# Walking through a nanobody interface on the ribosomal silencing factor RsfS

The most distinctive residue of this site is a glutamate on a strand, carrying its negative charge beside a greasy patch of tryptophan and leucine. It belongs to RsfS, the ribosomal silencing factor, here from a Bacillota bacterium; RsfS binds the large ribosomal subunit and keeps it from joining the small one. The binder is a nanobody, a single antibody domain that reaches its target mostly through three loops, CDR1, CDR2 and CDR3.

Target sequence: MALSPKEIVDIAHQAADDKKAKDITVLDISHISIICDYFLICTGGSRTQVQSVAEHIEEKLEEAGVKPLRKEGFREGTWILLDYGDVVVHVFQEMERDFYNLERLWGDAQVVEISAKA

Starting nanobody: QVQLVESGGGLVQAGDSLRVSCAGSGFTSRFMWMGWFRQAPGKEREFVASILLNGMAMYADSVRGRFTISRDNAESMMYLQMNSLKPEDTAVYYCAATLEFTINPHDPDKYDYWGQGTQVTVSS

Residue numbers simply count along each chain, without an antibody numbering scheme. The glutamate is Glu72 of the target. Around it lie Arg70, Trp79, Leu81 and His90, also on strands; Phe99 and Tyr100 sit on a helix, and Ile34, Ile35, Leu105 and Trp106 in loops. In the starting model, CDR3 covered the strands, while CDR1 and CDR2 leaned on the loops and helix. Structures and binding outcomes alike were computed by structure prediction; none was measured. Each round applied its substitutions to the best design so far, the baseline.

Round 1. The substitution was I103V, in CDR3. Ile103 of the binder hydrogen-bonded to Glu72 through its backbone and packed its side chain against Glu72, Trp79 and Leu81. The variant came out far behind in the prediction, and the baseline stayed as it was. The model could not settle on a placement for Val103, so there were no new contacts to read. Valine is only slightly smaller and just as nonpolar, so the old contacts do not explain so large a drop.

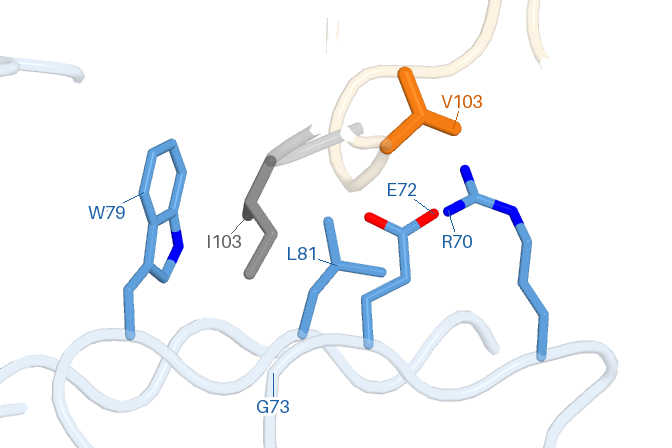
Close-up of I103V laid onto the earlier design's pose, with the old side chain in gray, the new one in orange and target residues, including Glu72, Trp79 and Leu81, in blue. Here and below, any dashes link polar atoms that lie close in one sampled model; the text follows the consensus of the predictions, so the two can differ.

Round 2. Next came F101Y, also in CDR3. Phe101 lay against the target's Phe39, Trp79, Leu81, His90 and Leu102, and its backbone hydrogen-bonded to Arg70. The modelled interaction got much weaker, and the baseline was kept. Again no reliable placement emerged. Tyrosine adds a polar hydroxyl to a ring in mostly nonpolar surroundings, which may be what the site tolerated poorly.

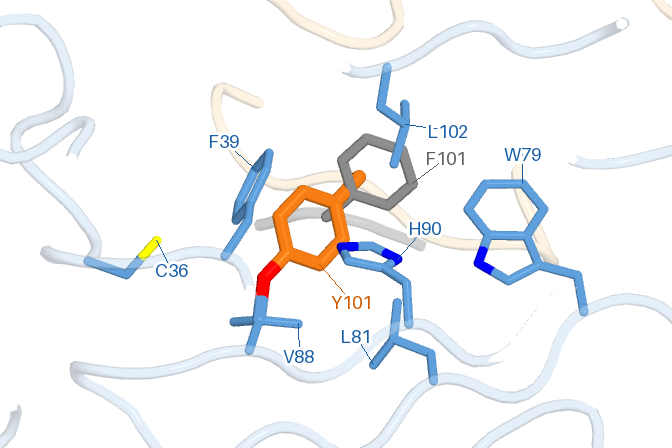
Close-up of F101Y among target residues including Phe39, Trp79, Leu81 and His90.

Round 3. Two substitutions were made together, R30D/T102R. Arg30, in CDR1, packed against Ile32 of the target; Thr102, in CDR3, hydrogen-bonded to Glu72 through its side chain. The pair fell far behind in the prediction, leaving the baseline unchanged. Neither new residue could be placed with confidence. Arg102 might have been expected to pair with Glu72, but the binder's Lys110 already formed a salt bridge there, so the extra positive charge was perhaps redundant. The round does not show which substitution did the harm.

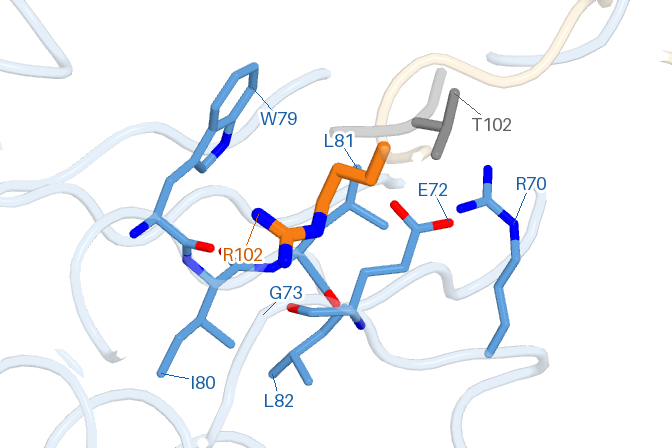
Close-up of T102R laid onto the earlier design's pose, near target residues Arg70, Glu72 and Trp79.

Round 4. L52F/N54A changed two CDR2 residues. Leu52 only grazed the target's Leu102, whereas the side chain of Asn54 hydrogen-bonded to the backbone of Tyr100 and packed against Leu105. The double variant came out behind, and the baseline stood. Phe52 now packed against Leu102, and the backbone of Ala54 hydrogen-bonded to Arg104, but Ile103 lost its packing on Leu81. A likely factor is that alanine has no polar side chain to replace asparagine's hydrogen bond, though the two changes were not separated.

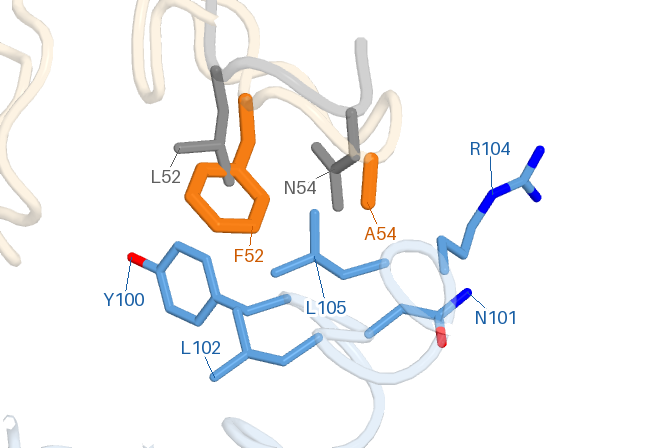
Close-up of N54A and L52F, with target residues Tyr100, Leu102, Arg104 and Leu105.

Round 5. L99A/F101W altered two CDR3 positions. Leu99 packed against Ile34 and Ile35 of the target; Phe101 kept the broad nonpolar contacts and backbone hydrogen bond described in round 2. In the prediction this pair lagged far behind, so the baseline carried on. The variant had no trustworthy placement. Alanine offers much less surface to the two isoleucines and tryptophan is bulkier than phenylalanine; either change could have contributed.

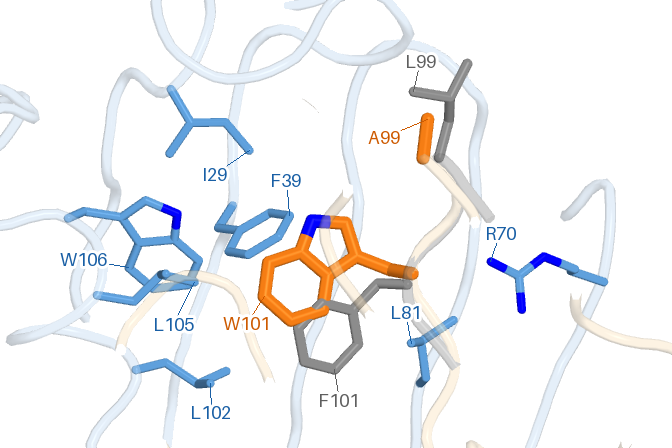
Close-up of F101W and L99A, with target residues including Phe39, Arg70, Leu81 and Trp106.

Round 6. L52Y/L99W placed an aromatic ring in each of CDR2 and CDR3. Leu52 still did little more than graze Leu102, and Leu99 packed against Ile34 and Ile35. The result was a much weaker modelled interaction, and the baseline did not change. Neither ring was placed reliably. Both are larger than leucine, so crowding is a plausible cause, but the round cannot say at which position.

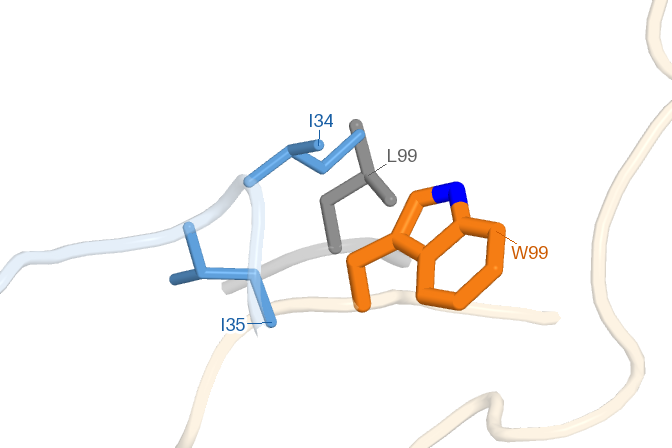
Close-up of L99W beside target residues Ile34 and Ile35.

Round 7. M56A shortened a CDR2 side chain. Met56 packed against Phe99 and Tyr100 on the target's helix. The variant came out ahead in the prediction and became the new baseline. Ala56 kept only the contact with Tyr100, but neighbors gained: Met32 packed against Ser33, Leu52 against Leu105, and the side chain of Asn54 hydrogen-bonded to the backbone of Asn101. The smaller residue may have left room for those neighbors to settle.

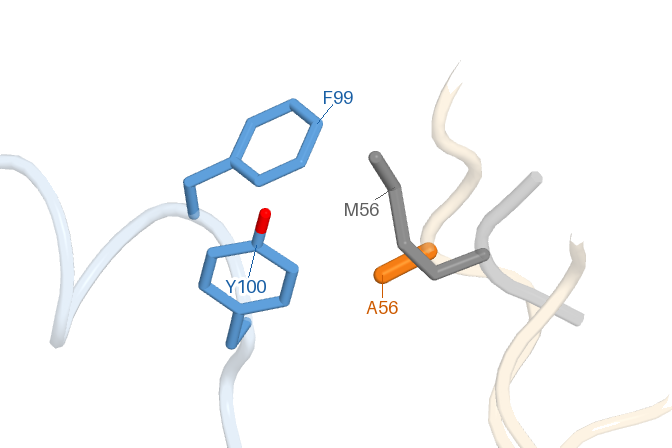
Close-up of M56A beside target residues Phe99 and Tyr100.

Round 8. F101L/I103V changed two CDR3 residues at once. Phe101 packed against the nonpolar patch and bonded to Arg70 through its backbone; Ile103 did the same with Glu72, packing on Trp79 and Leu81 as well. The pair dropped far behind, and the M56A baseline remained. No dependable placement was found. Both replacements are nonpolar, so lost greasiness is not an obvious culprit, and the contacts leave the result unexplained.

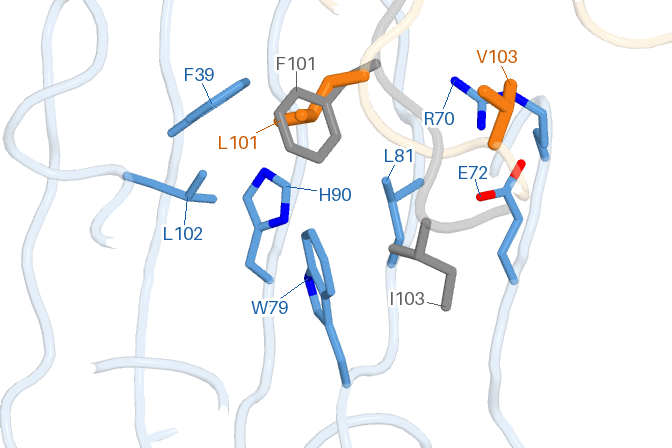
Close-up of F101L and I103V laid onto the earlier design's pose, with target residues including Phe39, Arg70, Glu72 and Trp79.

Round 9. L52S/L99F came next. Leu52 now packed against Leu105, and Leu99 against Ile34. The modelled interaction weakened greatly, so the baseline was retained. Phe99 did pack against both Ile34 and Ile35, but Ser52 held no lasting contact, and elsewhere Phe101 lost Phe39 and Asn73 lost Trp106. Small, polar serine is a poor substitute for leucine against Leu105, which may account for part of the drop.

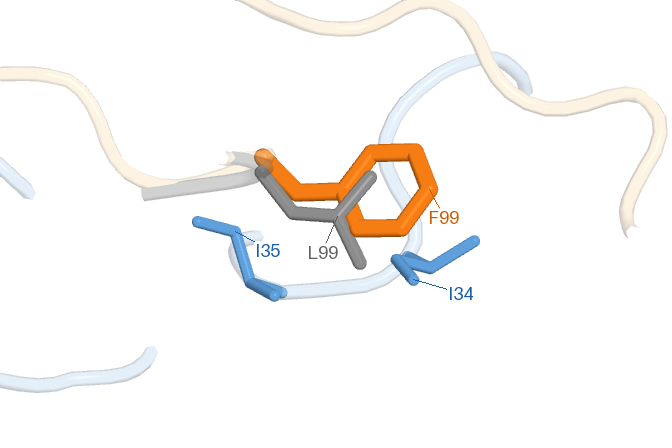
Close-up of L99F beside target residues Ile34 and Ile35.

Round 10. R30H/K110N touched CDR1 and CDR3. Arg30 packed against Trp106 in this baseline, and Lys110 formed a salt bridge with Glu72. The prediction barely moved, and the baseline was not replaced. His30 only brushed Ile32 and Ile34, Asn110 had no lasting contact, and Glu100 no longer packed against Arg70. Glu72 kept its hydrogen bonds to Thr102 and Ile103, which may have cushioned the loss of the lysine's charge.

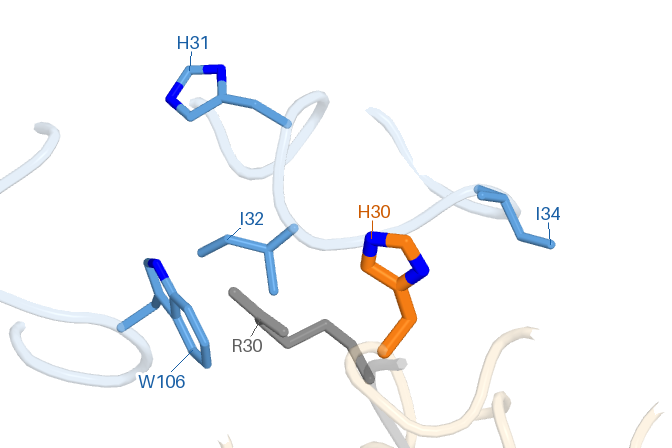
Close-up of R30H, with target residues His31, Ile32, Ile34 and Trp106.

Round 11. I103V was tried again, now on the baseline carrying Ala56. Ile103 still packed against Glu72, Trp79 and Leu81 and hydrogen-bonded to Glu72 through its backbone. Once more the variant finished far behind, and the baseline held. The model again failed to commit to a placement. As before, the loss of one small nonpolar group seems too modest to explain the size of the effect.

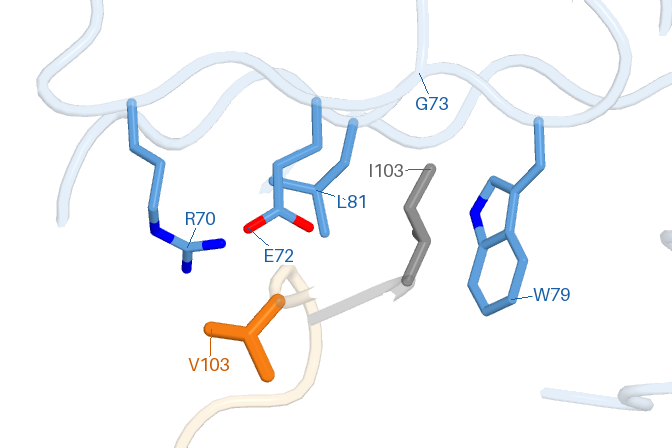
Close-up of I103V laid onto the earlier design's pose, with target residues including Arg70, Glu72, Trp79 and Leu81.

Round 12. A57K/I103L paired a CDR2 change with one in CDR3. Ala57 merely skimmed Phe99, while Ile103 had the contacts just described. The pair came out behind, and the baseline went forward unchanged. Lys57 still only skimmed Phe99, and Leu103 reproduced all of isoleucine's listed contacts. Losses appeared elsewhere: Met32 left Ser33 and Asn73 left Trp106. These direct contacts do not reveal which substitution was responsible.

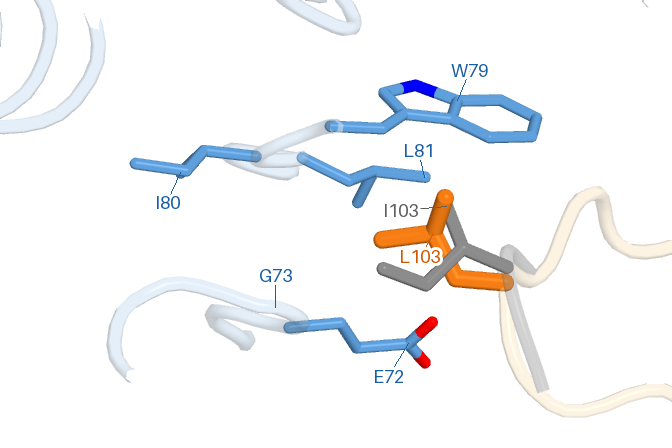
Close-up of I103L, with target residues including Glu72, Trp79 and Leu81.

Round 13. M32L was a single change in CDR1, where Met32 packed against Ser33. The variant was roughly level with the baseline, which therefore stayed in place. Leu32 lightly touched Ile35, Leu105 and Trp106. Trp33 gained packing on Tyr100 and Ile103 on Gly73, while Asn73 lost Trp106 and Phe101 lost Trp79. Exchanging one nonpolar side chain for another of similar size may simply have let gains and losses cancel.

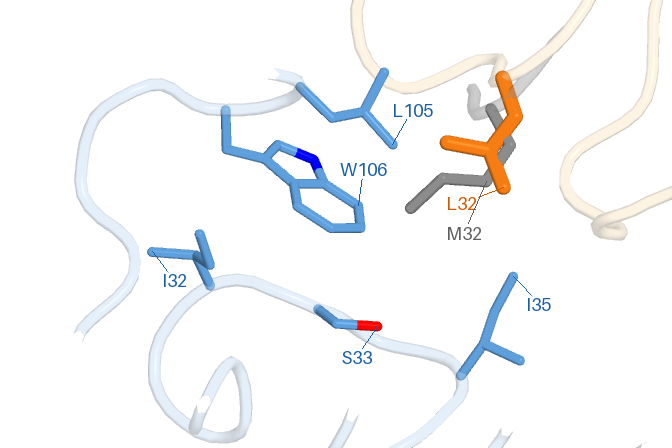
Close-up of M32L, with target residues including Ser33, Ile35, Leu105 and Trp106.

Round 14. M58K/I103V joined a CDR2 substitution to the familiar CDR3 one. Met58 just reached Tyr100, and Ile103 held Glu72, Trp79 and Leu81. This pair came out ahead and became the new baseline. Lys58 still just reached Tyr100, and Val103 kept every listed contact of isoleucine, including the backbone hydrogen bond to Glu72. Trp33 gained Tyr100 and Ala56 gained Phe99, while Leu99 lost Ile34. Because I103V alone had twice fallen far behind, Lys58 may have made valine acceptable, but M58K was not tested alone and the contacts show no clear mechanism.

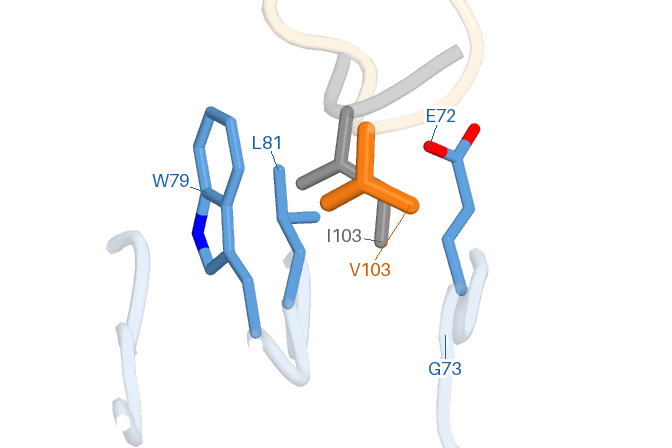
Close-up of I103V, with target residues Glu72, Gly73, Trp79 and Leu81.

Round 15. A57L enlarged a CDR2 residue that had only skimmed Phe99. It trailed the baseline by a wide margin and was not carried forward. Leu57 made no lasting contact with the target, and its neighbor Ala56 lost its packing on Phe99. The added bulk apparently found no surface to cover, though that alone hardly accounts for so large a drop.

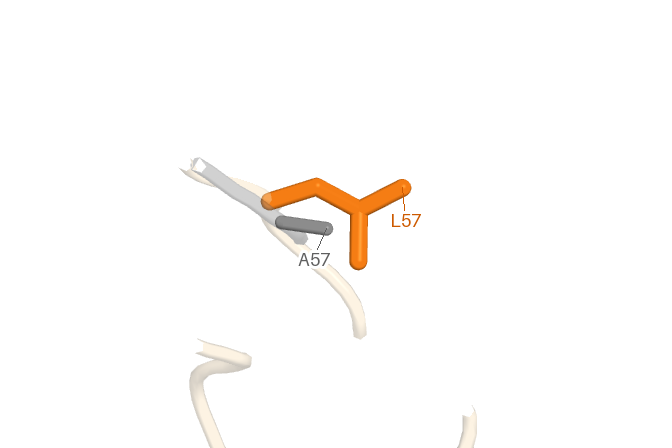
Close-up of A57L, with the old binder laid onto the new pose and no target residue close enough to be drawn.

Round 16. S29Y/F101I combined CDR1 and CDR3. Ser29 had no lasting contact; Phe101 packed against Leu81, His90 and Leu105 and hydrogen-bonded to Arg70 through its backbone. The modelled interaction got stronger, and the double variant became the baseline. Tyr29 packed against Ile34, while Ile101 kept the backbone bond and packed against Phe39, Trp79, Leu81 and His90. Leu99 regained Ile34, and Glu100 packed against Ile35. Tyrosine's ring probably added useful nonpolar surface where serine offered little, but the two contributions remain unseparated.

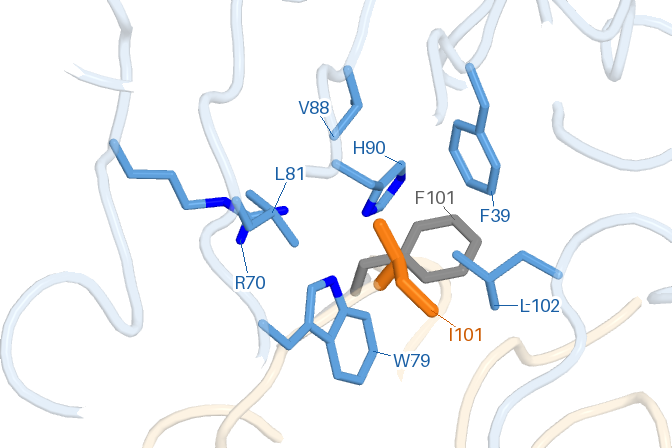
Close-up of F101I, with target residues including Phe39, Arg70, Trp79, Leu81 and His90.

Round 17. L52K/A56I changed two CDR2 positions. Leu52 packed against Leu105, and Ala56 against Tyr100. The pair came out far behind, so the baseline was untouched. No firm placement could be modelled. Lysine puts a charge where leucine had met a nonpolar partner, a plausible source of trouble, although the bulkier Ile56 may also have contributed.

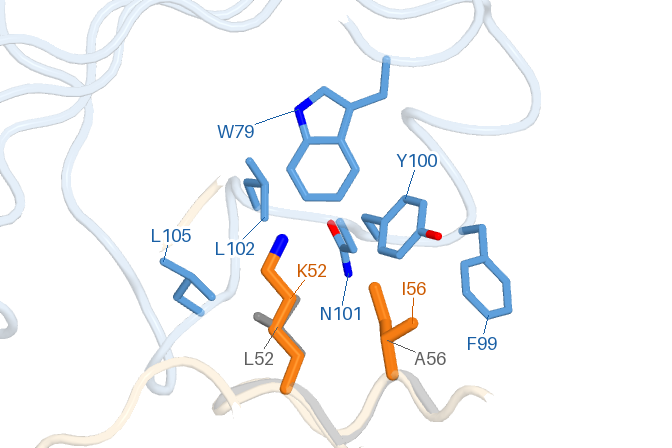
Close-up of L52K and A56I laid onto the earlier design's pose, with target residues including Phe99, Tyr100 and Leu105.

Round 18. E100T/T102I replaced two polar CDR3 residues. Glu100 formed a salt bridge with Arg70 and packed against Ile35, despite lying near the like-charged Asp83; Thr102 hydrogen-bonded to Glu72. The modelled interaction got weaker, and the baseline remained. Thr100 only brushed Ile35 and Arg70, and Ile102 made similarly light contact with Arg70, Glu72, Trp79 and Leu81. The likeliest reason is that neither new side chain could supply the polar partnership it replaced.

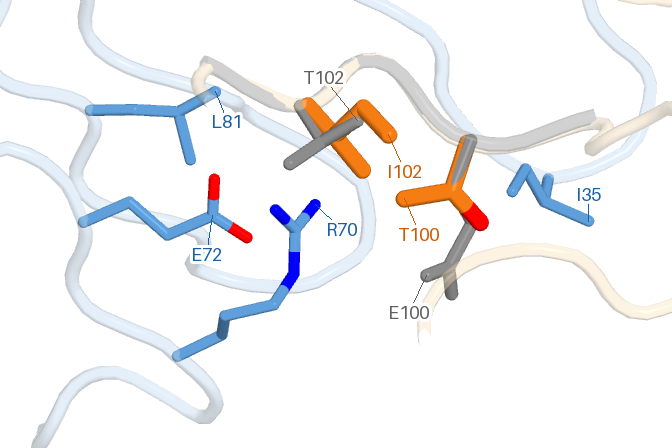
Close-up of T102I and E100T, with target residues Ile35, Arg70, Glu72 and Leu81.

The best design overall was therefore the round 16 baseline, which carries S29Y, M56A, M58K, F101I and I103V. It was predicted to bind far better than the starting nanobody.

Final nanobody: QVQLVESGGGLVQAGDSLRVSCAGSGFTYRFMWMGWFRQAPGKEREFVASILLNGAAKYADSVRGRFTISRDNAESMMYLQMNSLKPEDTAVYYCAATLEITVNPHDPDKYDYWGQGTQVTVSS

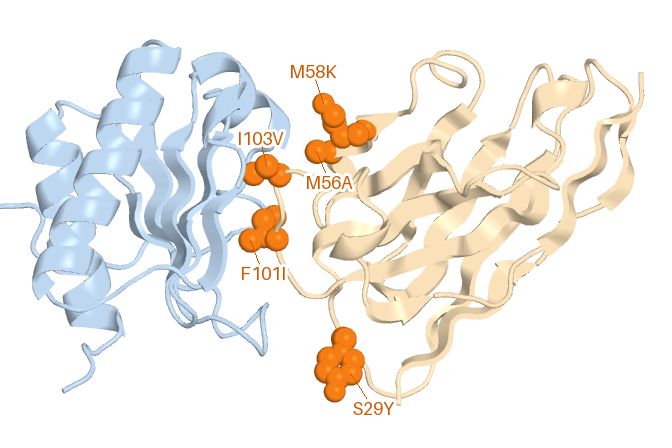
The whole final complex, with the target in pale blue, the binder in pale orange and the side chains that differ from the start as orange spheres.

What does this target want from a binder? The predictions favor a CDR3 that answers both the charges and the greasy patch. Glu72 was met by the backbone of residue 103 and the side chain of Thr102, with Lys110 adding a salt bridge that may be dispensable, since R30H/K110N changed little. Arg70 was paired with an acid at position 100; losing Glu100 and Thr102 together was unfavorable.

Between these polar contacts, positions 101 and 103 called for nonpolar side chains, but greasiness alone was not enough. At 101, isoleucine served in the best design, tyrosine failed alone, and tryptophan and leucine failed in company with other changes. At 103, valine succeeded only alongside Lys58, so the two are best treated as a pair. Leucine at 99 suited Ile34 and Ile35; alanine, tryptophan and phenylalanine all fell far behind there, though always with a second substitution.

In CDR2, the predictions favor leucine at 52 facing Leu105, asparagine at 54 for the backbone of Tyr100 and Asn101, and small alanines at 56 and 57. The case for Ala56 is the clearest, because M56A came out ahead alone; the evidence at 52 and 54 comes only from paired changes. In CDR1, Tyr29 is a promising nonpolar contact for Ile34, while position 32 accepted leucine as readily as methionine. The things to avoid are a hydroxyl on the ring at 101, added bulk at 57 and, more tentatively, polar or charged residues at 52.